# Fitting an antibody Fv to a helix-turn-helix domain

The binder covers a surface of helices, loops and a neighbouring strand, where exposed hydrophobic side chains lie among polar groups. The target is a helix-turn-helix type 11 domain-containing protein from Pseudomonadota.

Target sequence: MAMHAARIENSPRLQRVAQVLADGQEHSTLEIVARAQVMAVSATIAELRANGRNIVCRQDKRVWYYREVQ

Starting Fv: VH: QVQLVQSGAEVKKPGSSVKVSCKASGGSSSDYYSSWVRQAPGQGLEWMGGILPTLGTTNYAQKFQGRVTITADESTSTAYMELSSLRSEDTAVYYCARLQEDDDDTDPDDPPLTPIWGQGTTVTVSS VL: QSALTQPASVSASPGQSITISCTGTSSDIGGSLIISWYQQHPGKAPKLLIFDVSIRSSGVSHRFSGSKSGNTASLTISGLQAEDEADYYCSSLTYSFVSVFGTGTKVTVL

The predicted pose of the binder on its target:
Amino acid sequence: MAMHAARIENSPRLQRVAQVLADGQEHSTLEIVARAQVMAVSATIAELRANGRNIVCRQDKRVWYYREVQ
Amino acid sequence: QVQLVQSGAEVKKPGSSVKVSCKASGGSSSDYYSSWVRQAPGQGLEWMGGILPTLGTTNYAQKFQGRVTITADESTSTAYMELSSLRSEDTAVYYCARLQEDDDDTDPDDPPLTPIWGQGTTVTVSS
Amino acid sequence: QSALTQPASVSASPGQSITISCTGTSSDIGGSLIISWYQQHPGKAPKLLIFDVSIRSSGVSHRFSGSKSGNTASLTISGLQAEDEADYYCSSLTYSFVSVFGTGTKVTVL
Repeated sequence: MAMHAARIENSPRLQRVAQVLADGQEHSTLEIVARAQVMAVSATIAELRANGRNIVCRQDKRVWYYREVQ
Repeated sequence: QVQLVQSGAEVKKPGSSVKVSCKASGGSSSDYYSSWVRQAPGQGLEWMGGILPTLGTTNYAQKFQGRVTITADESTSTAYMELSSLRSEDTAVYYCARLQEDDDDTDPDDPPLTPIWGQGTTVTVSS
Repeated sequence: QSALTQPASVSASPGQSITISCTGTSSDIGGSLIISWYQQHPGKAPKLLIFDVSIRSSGVSHRFSGSKSGNTASLTISGLQAEDEADYYCSSLTYSFVSVFGTGTKVTVL
């Protein structure tokens, strides 16, 4: 799967989401929208994964939760 | 398939308060943004405020600051808007709206944040 | 916070195309989380046409399209029909979860 991903060091958007996930805790889609000011959460997570970040997700009652695994 | 059902019409006297409820059913979520919009007769749509319960964030339009209180009861999936010190100019239809992610059980693709509206609640303020 | 600016009215003949502008600032339209368009016929509740700039709500004709450039969002109605005569409102929701509506545009089909 080829994906056009910005590098984290050059992307304030990726840096903001990475910072939200830095505590290793779960964060919902709207929490990430609010705290990181990002429009496309799933696409941004995919870009972070392309940058080597280990981010897992799960769905519970129609809510997606994201967490970075150290 | 989330549906928002609002409480019924109210007739109020000037100086009193009104509290309108907005119950979500049909696949509600704890991760949502709930907001309130009103429309006075012959006028445009006017945002009053909103709440993001999981973050405890509440924002109000400056015009209503001090008179409006928006709350949410997550155990009943119900949001509330209370407007105090009512005047005749507060006669309007009051709408609740909710923004939440449409889920996809099998694919974590970025589903759109879809606005969903209640049916509206007519509040009439008259002496 | 100021309402988003829309023309007060737009008119055209059946079959023509019209575009309704919705102009704000970098803090509302330019930096929005969601931009939406609503249609309202007299005596009726508003109906969501477009959300997230250009996504049509379920059951909305492909004659309605939305776009954004800079601090201006636009709704285009192609192939204008008599039933399109209504009031149209834009709205913006910012990343701070503050919303604002446009001043409204009355569309008249000549």

Nothing here is tested at the bench: all structures and binding effects are computed. Binder residues are marked HC (heavy chain) or LC (light chain) and numbered sequentially along each chain; unmarked residues are the target's. Each trial modifies, and is compared with, the best design so far.

## 1. What does HC p.Ser34Ala + HC p.Asp109Asn + LC p.Tyr95Phe + LC p.Phe97Leu do?

Result: Predicted affinity falls, and the starting design stays. Beforehand, LC Tyr95 rests against Val33, Gln37 and Val38, and LC Phe97 against Ala34, while the HC positions make little or no contact. The variant cannot be placed reliably, leaving the cause open.

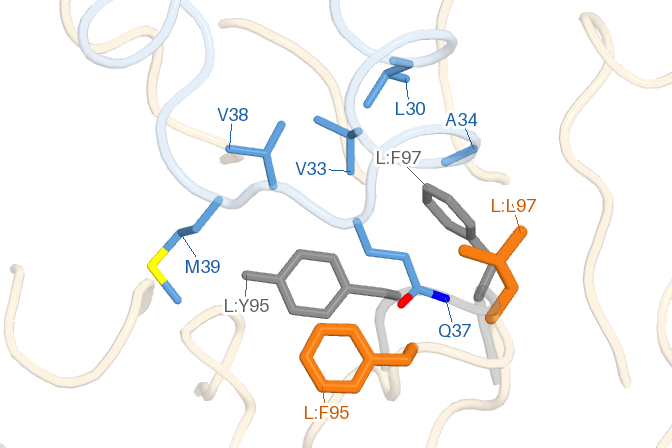
LC p.Tyr95Phe + LC p.Phe97Leu overlaid on the earlier pose near Val33, Ala34 and Gln37, with old side chains gray, new ones orange and target residues blue. Only one of the repeated predictions is pictured each time, with dashes for its possible hydrogen bonds; a bond that most other predictions lack is treated as absent in the text.

## 2. What follows from HC p.Tyr32His?

Result: Predicted affinity rises, and the substitution is kept. Either ring only grazes Leu30, and HC Pro108 loses its packing with Trp64, so the contacts do not explain the gain.

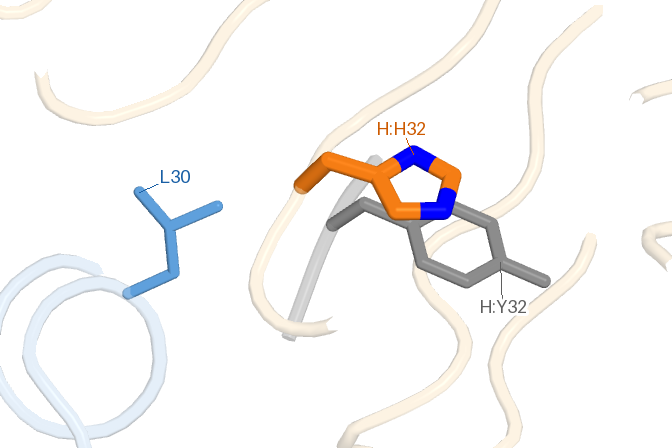
HC p.Tyr32His beside Leu30.

## 3. How does HC p.Leu99Val + HC p.Asp103Glu fare?

Result: The pair lowers predicted affinity and is dropped. HC position 99 still skims Leu30, while the longer acid at HC 103 brushes Arg62 instead of Gln59 and Trp64, forming no salt bridge. LC Ile34 loses its hydrophobic contact with Met39, which may contribute.

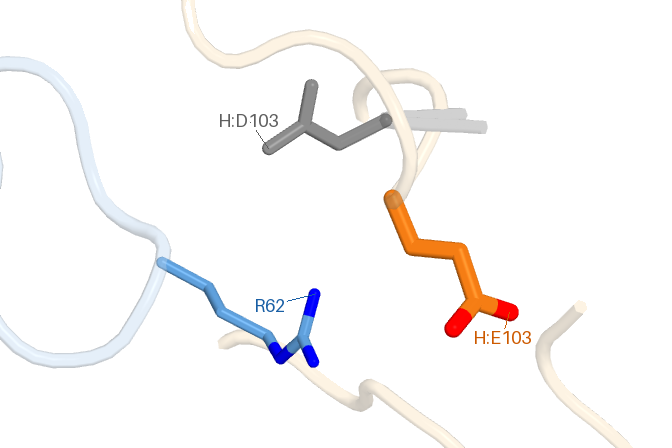
HC p.Asp103Glu near Arg62, with the old binder overlaid on the new pose.

## 4. What happens with HC p.Tyr33Gln + LC p.Tyr95Thr?

Result: Predicted affinity falls sharply, and both are discarded. Two aromatic rings, one brushing Leu30 and the LC one lying against Gln37, become smaller polar groups. Without a trustworthy pose, neither can be singled out.

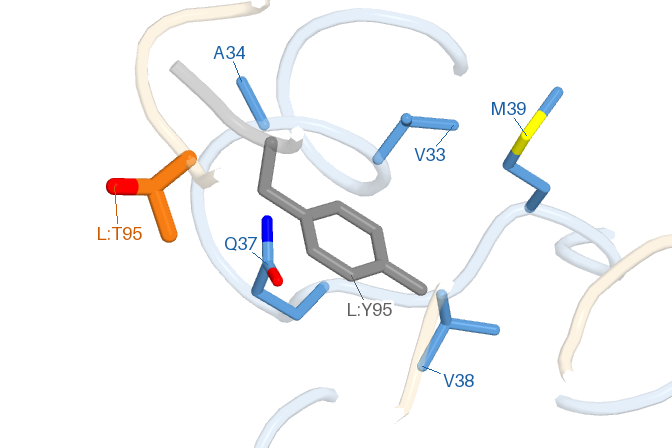
LC p.Tyr95Thr with Gln37, Val38 and Met39.

## 5. What comes of HC p.Ser28Asn + HC p.Thr54Val?

Result: Predicted affinity holds about steady, so neither is adopted. HC Asn28 skims Lys61 and Arg62, and HC Val54 packs against Glu31 where threonine only grazed Ser28. HC Pro108 regains Trp64, but HC Ser29 stops packing against Arg62; these changes may cancel.

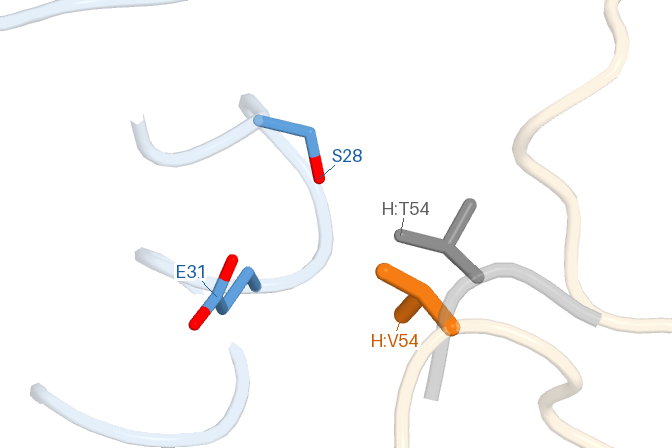
HC p.Thr54Val near Ser28 and Glu31.

## 6. What does HC p.Thr54Ser + LC p.Leu33Ala do?

Result: This variant is set aside, as predicted affinity falls. Both shortened side chains lose touch with the target, and the binder shifts. HC Glu101 picks up Trp64, but that apparently does not replace LC Leu33's cover over hydrophobic Val33 and Met39.

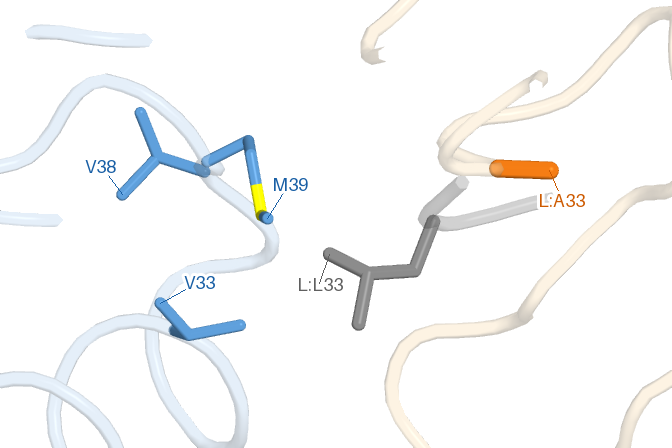
LC p.Leu33Ala opposite Val33, Val38 and Met39.

## 7. How does HC p.His32Tyr + HC p.Thr58Ile + HC p.Pro112Phe + LC p.Leu33Ala fare?

Result: Predicted affinity is essentially unchanged, and none is retained. HC positions 32 and 58 remain marginal, and LC Ala33 again gives up Val33 and Met39. New contacts may compensate: HC Phe112 meets Ser42, LC Tyr95 reaches Met39, and LC Ser32 hydrogen-bonds to Gln37.

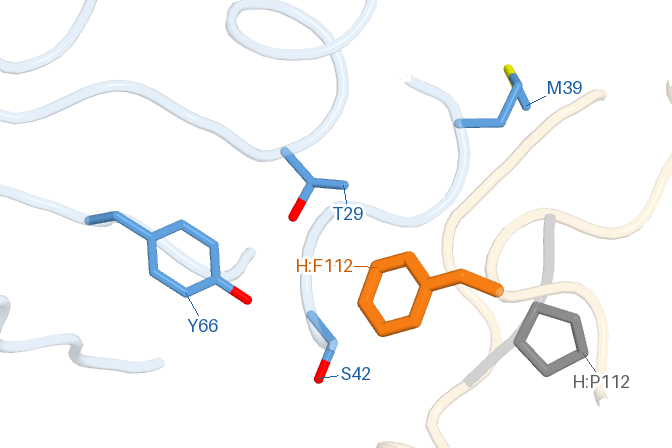
HC p.Pro112Phe with Thr29, Met39, Ser42 and Tyr66.

## 8. What follows from HC p.Glu101Asp + LC p.Ile34Met?

Result: Together they raise predicted affinity and are carried forward. The shorter acid preserves the hydrogen bond and packing with Thr29, and flexible LC Met34 sits against Met39 as isoleucine did. LC Leu33 also reaches Gln37. A closer fit is plausible, though neither substitution is tested alone.

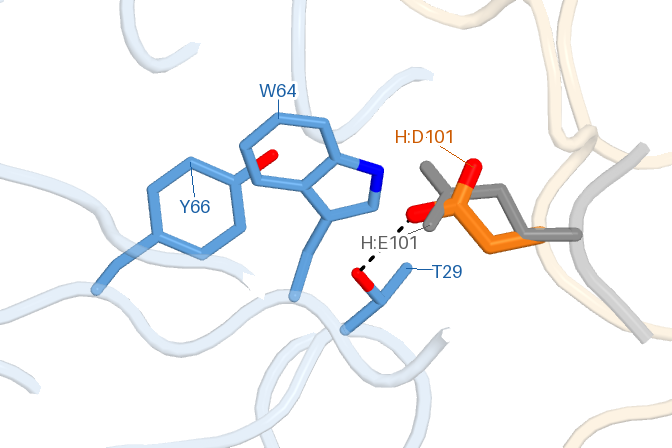
HC p.Glu101Asp with Thr29, Trp64 and Tyr66.

## 9. What happens with LC p.Tyr95Leu?

Result: Predicted affinity hardly moves, and tyrosine stays. Leucine packs against Gln37 too, although LC Leu33 slips off Val33. This contact seems to need neither an aromatic ring nor a hydroxyl.

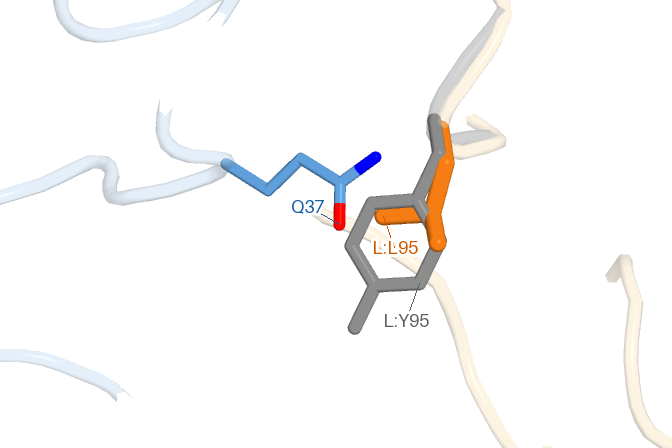
LC p.Tyr95Leu beside Gln37.

## 10. What comes of HC p.His32Tyr + HC p.Pro108Asp?

Result: A large fall in predicted affinity rules the pair out. HC position 32 still grazes Leu30. Where proline brushed Ala43 and Ala46, the HC Asp108 backbone hydrogen-bonds to Ser42, and HC Asp104 gains a salt bridge with Arg62. However, HC Ser29 loses Arg62 and HC Asp101 loses its bond to Thr29. Removing a rigid proline may unsettle the loop.

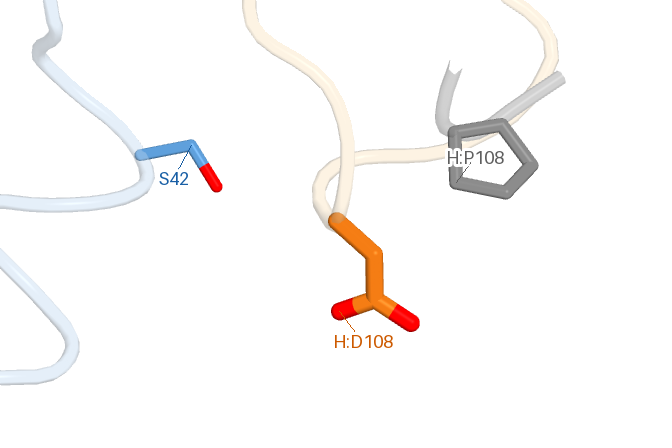
HC p.Pro108Asp near Ser42, with the old binder overlaid on the new pose.

## 11. What does HC p.Gly27Asn + LC p.Leu33Phe do?

Result: Predicted affinity falls steeply, and neither is kept. HC position 27 loses its faint touch on Arg62. LC Phe33 leaves Val33 and Met39, packing against Arg16 and Gln37 and bonding to the latter through its backbone. The binder shifts, probably at a cost: despite new LC packing, HC Asp31 loses the Thr29 backbone and HC Leu113 loses Leu30.

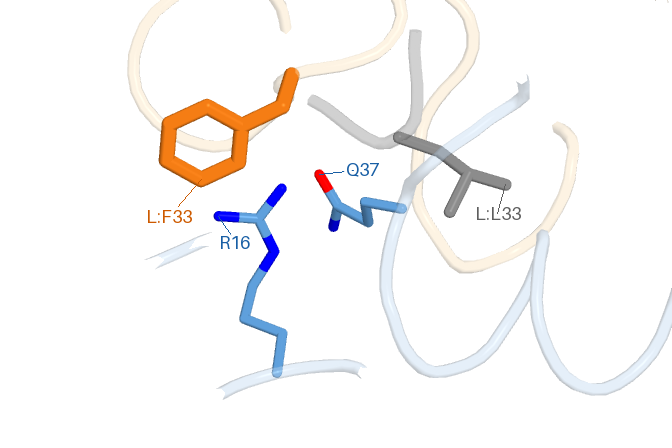
LC p.Leu33Phe near Arg16 and Gln37, with the old binder overlaid on the new pose.

## 12. How does HC p.Leu113Val + LC p.Phe97Leu fare?

Result: Down goes predicted affinity, and the best design so far stands. HC Val113 contacts Met39 instead of Leu30, and LC Leu97 only skims Ala34, where phenylalanine packed. The smaller side chains probably cover this hydrophobic helix face less well.

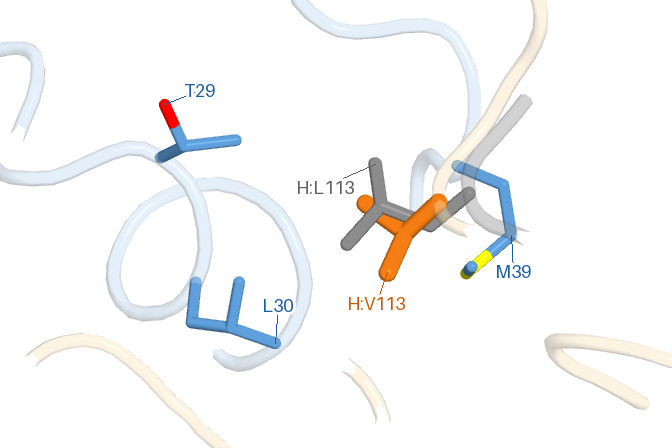
HC p.Leu113Val with Thr29, Leu30 and Met39.

## 13. What follows from HC p.Thr54Ser + HC p.Gln100Glu + HC p.Asp101Glu + LC p.Leu33Ala?

Result: Predicted affinity falls a long way, and the set is dropped. HC Glu101 keeps Thr29 and adds Trp64, while HC position 100 drifts from Leu30 toward Arg62. HC Ser54 makes no lasting contact, and LC Ala33 merely brushes Met39. The likely cost is a shifted pose that breaks the bonds from HC Ser29 and HC Asp31 to the target's backbone.

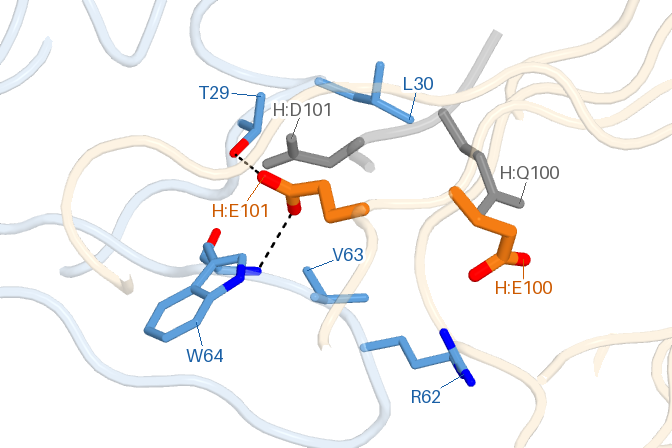
HC p.Gln100Glu + HC p.Asp101Glu with Thr29, Arg62 and Trp64.

## 14. What happens with HC p.Ser29Asp + HC p.Asp31Thr?

Result: The pair brings a large fall in predicted affinity and is discarded. HC Asp29 trades serine's bond to the Arg62 backbone for a salt bridge. HC Thr31 loses all of aspartate's contacts, including hydrogen bonds to Ser28 and the Thr29 and Leu30 backbone, and the binder moves. A carboxylate suits exposed backbone amides at a helix start, and threonine is probably a poor replacement.

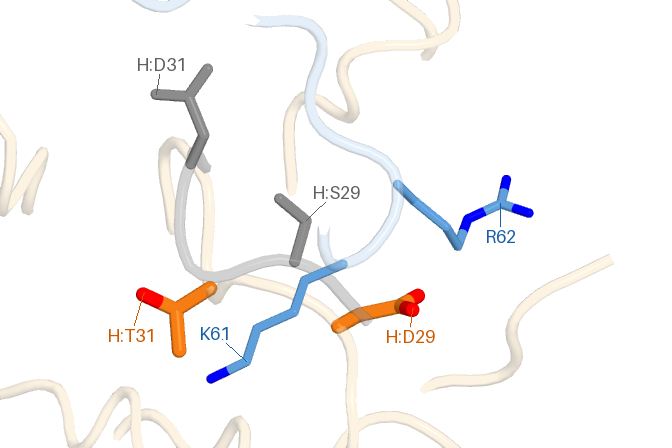
HC p.Ser29Asp + HC p.Asp31Thr near Lys61 and Arg62, with the old binder overlaid on the new pose.

## 15. What comes of HC p.Asp110Glu + LC p.Ser32Gly + LC p.Leu33Ala + LC p.Tyr95Pro?

Result: Predicted affinity rises, and the whole set is adopted. In a shifted pose, HC Glu110 forms a salt bridge with Arg49 and packs against Cys57, Trp64 and Tyr66, where aspartate only grazed Ser42. LC Gly32 and LC Ala33 just brush Met39. LC Pro95 extends tyrosine's Gln37 packing to Val38 and Met39 and adds a backbone hydrogen bond to Gln37. With LC Leu93 also reaching Met39, LC Leu33 may be dispensable here, though the credit cannot be divided.

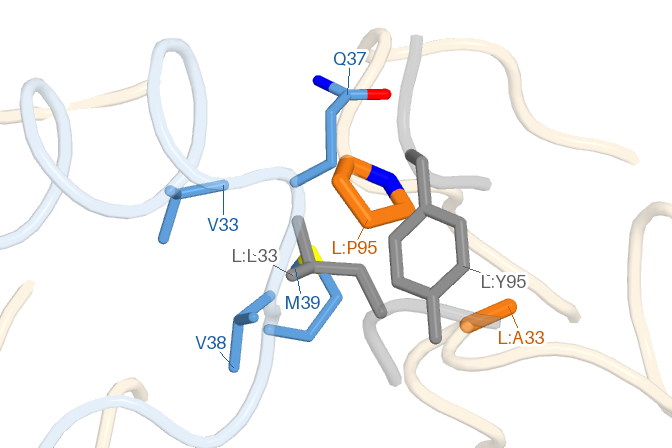
LC p.Leu33Ala + LC p.Tyr95Pro near Gln37, Val38 and Met39, with the old binder overlaid on the new pose.

## 16. What does HC p.Pro112Leu + LC p.Thr94Ser do?

Result: Both are kept, as predicted affinity rises. As before, HC position 112 only skims Ser42 and LC position 94 only skims Met39, while HC Glu110 loses Cys57 and Tyr66. The contacts offer no explanation.

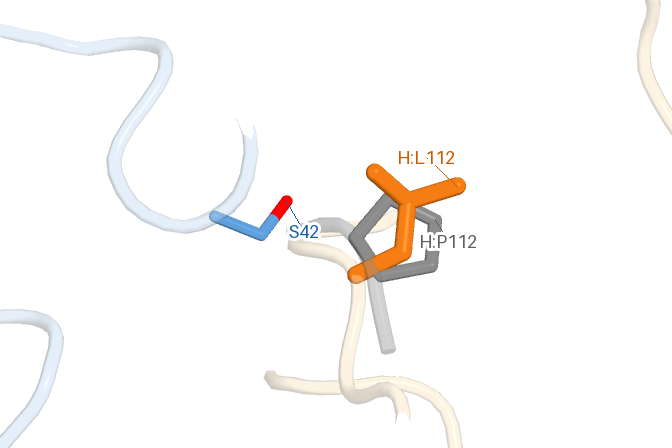
HC p.Pro112Leu beside Ser42.

## 17. How does HC p.Ser29Tyr + LC p.Pro95Tyr fare?

Result: Predicted affinity falls sharply, and neither is retained. LC Tyr95 keeps proline's packing but loses the backbone bond to Gln37. HC Tyr29 leaves Arg62 for Val63 and may crowd HC Asp31, which loses Val63 and its bonds to the Thr29 and Leu30 backbone. A new salt bridge from HC Asp109 to Arg49 does not make up the difference.

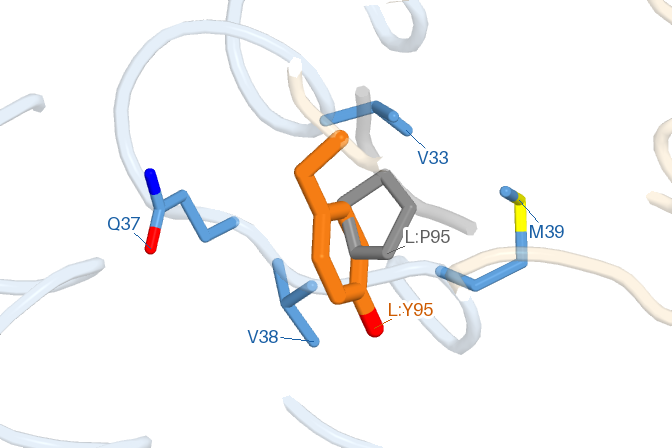
LC p.Pro95Tyr with Val33, Gln37, Val38 and Met39.

## What does this target want from a binder?

The best design overall comes from trial 16 and accumulates the substitutions of trials 2, 8, 15 and 16. Its predicted affinity is far above the starting design's, and its interface is modelled with confidence.

Final Fv: VH: QVQLVQSGAEVKKPGSSVKVSCKASGGSSSDHYSSWVRQAPGQGLEWMGGILPTLGTTNYAQKFQGRVTITADESTSTAYMELSSLRSEDTAVYYCARLQDDDDDTDPDEPLLTPIWGQGTTVTVSS VL: QSALTQPASVSASPGQSITISCTGTSSDIGGGAMISWYQQHPGKAPKLLIFDVSIRSSGVSHRFSGSKSGNTASLTISGLQAEDEADYYCSSLSPSFVSVFGTGTKVTVL

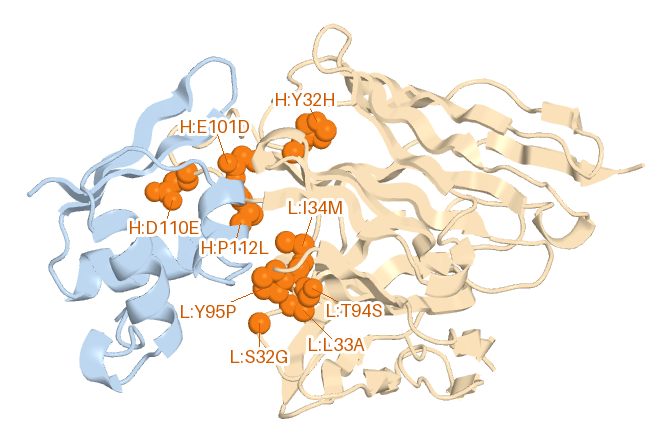
The final complex, with the target pale blue, the binder pale orange and side chains that differ from the start as orange spheres.

The predictions favor short polar side chains for the hydrogen bonds: HC Asp31 at Ser28 and the Thr29 and Leu30 backbone, HC Ser29 at the Arg62 backbone, and HC Asp101 at Thr29.

They also favor sizeable nonpolar side chains on the helix, with HC Leu52, HC Leu113 and LC Phe97 covering Leu30 and the phenylalanine extending to Val33 and Ala34. The adjoining loop takes compact LC Pro95 along Gln37 to Met39, nonpolar LC Met34 and LC Leu93 against Met39, and a hydrogen bond from LC Ser96 to Gln37. HC Pro111 rests on Trp64.

The predictions argue against shrinking HC Leu113 and LC Phe97 together, or trimming LC Leu33 without other contacts to replace it. Above all, they disfavor disturbing the HC hydrogen bonds: every large fall with a usable pose breaks part of that network, even when new salt bridges appear.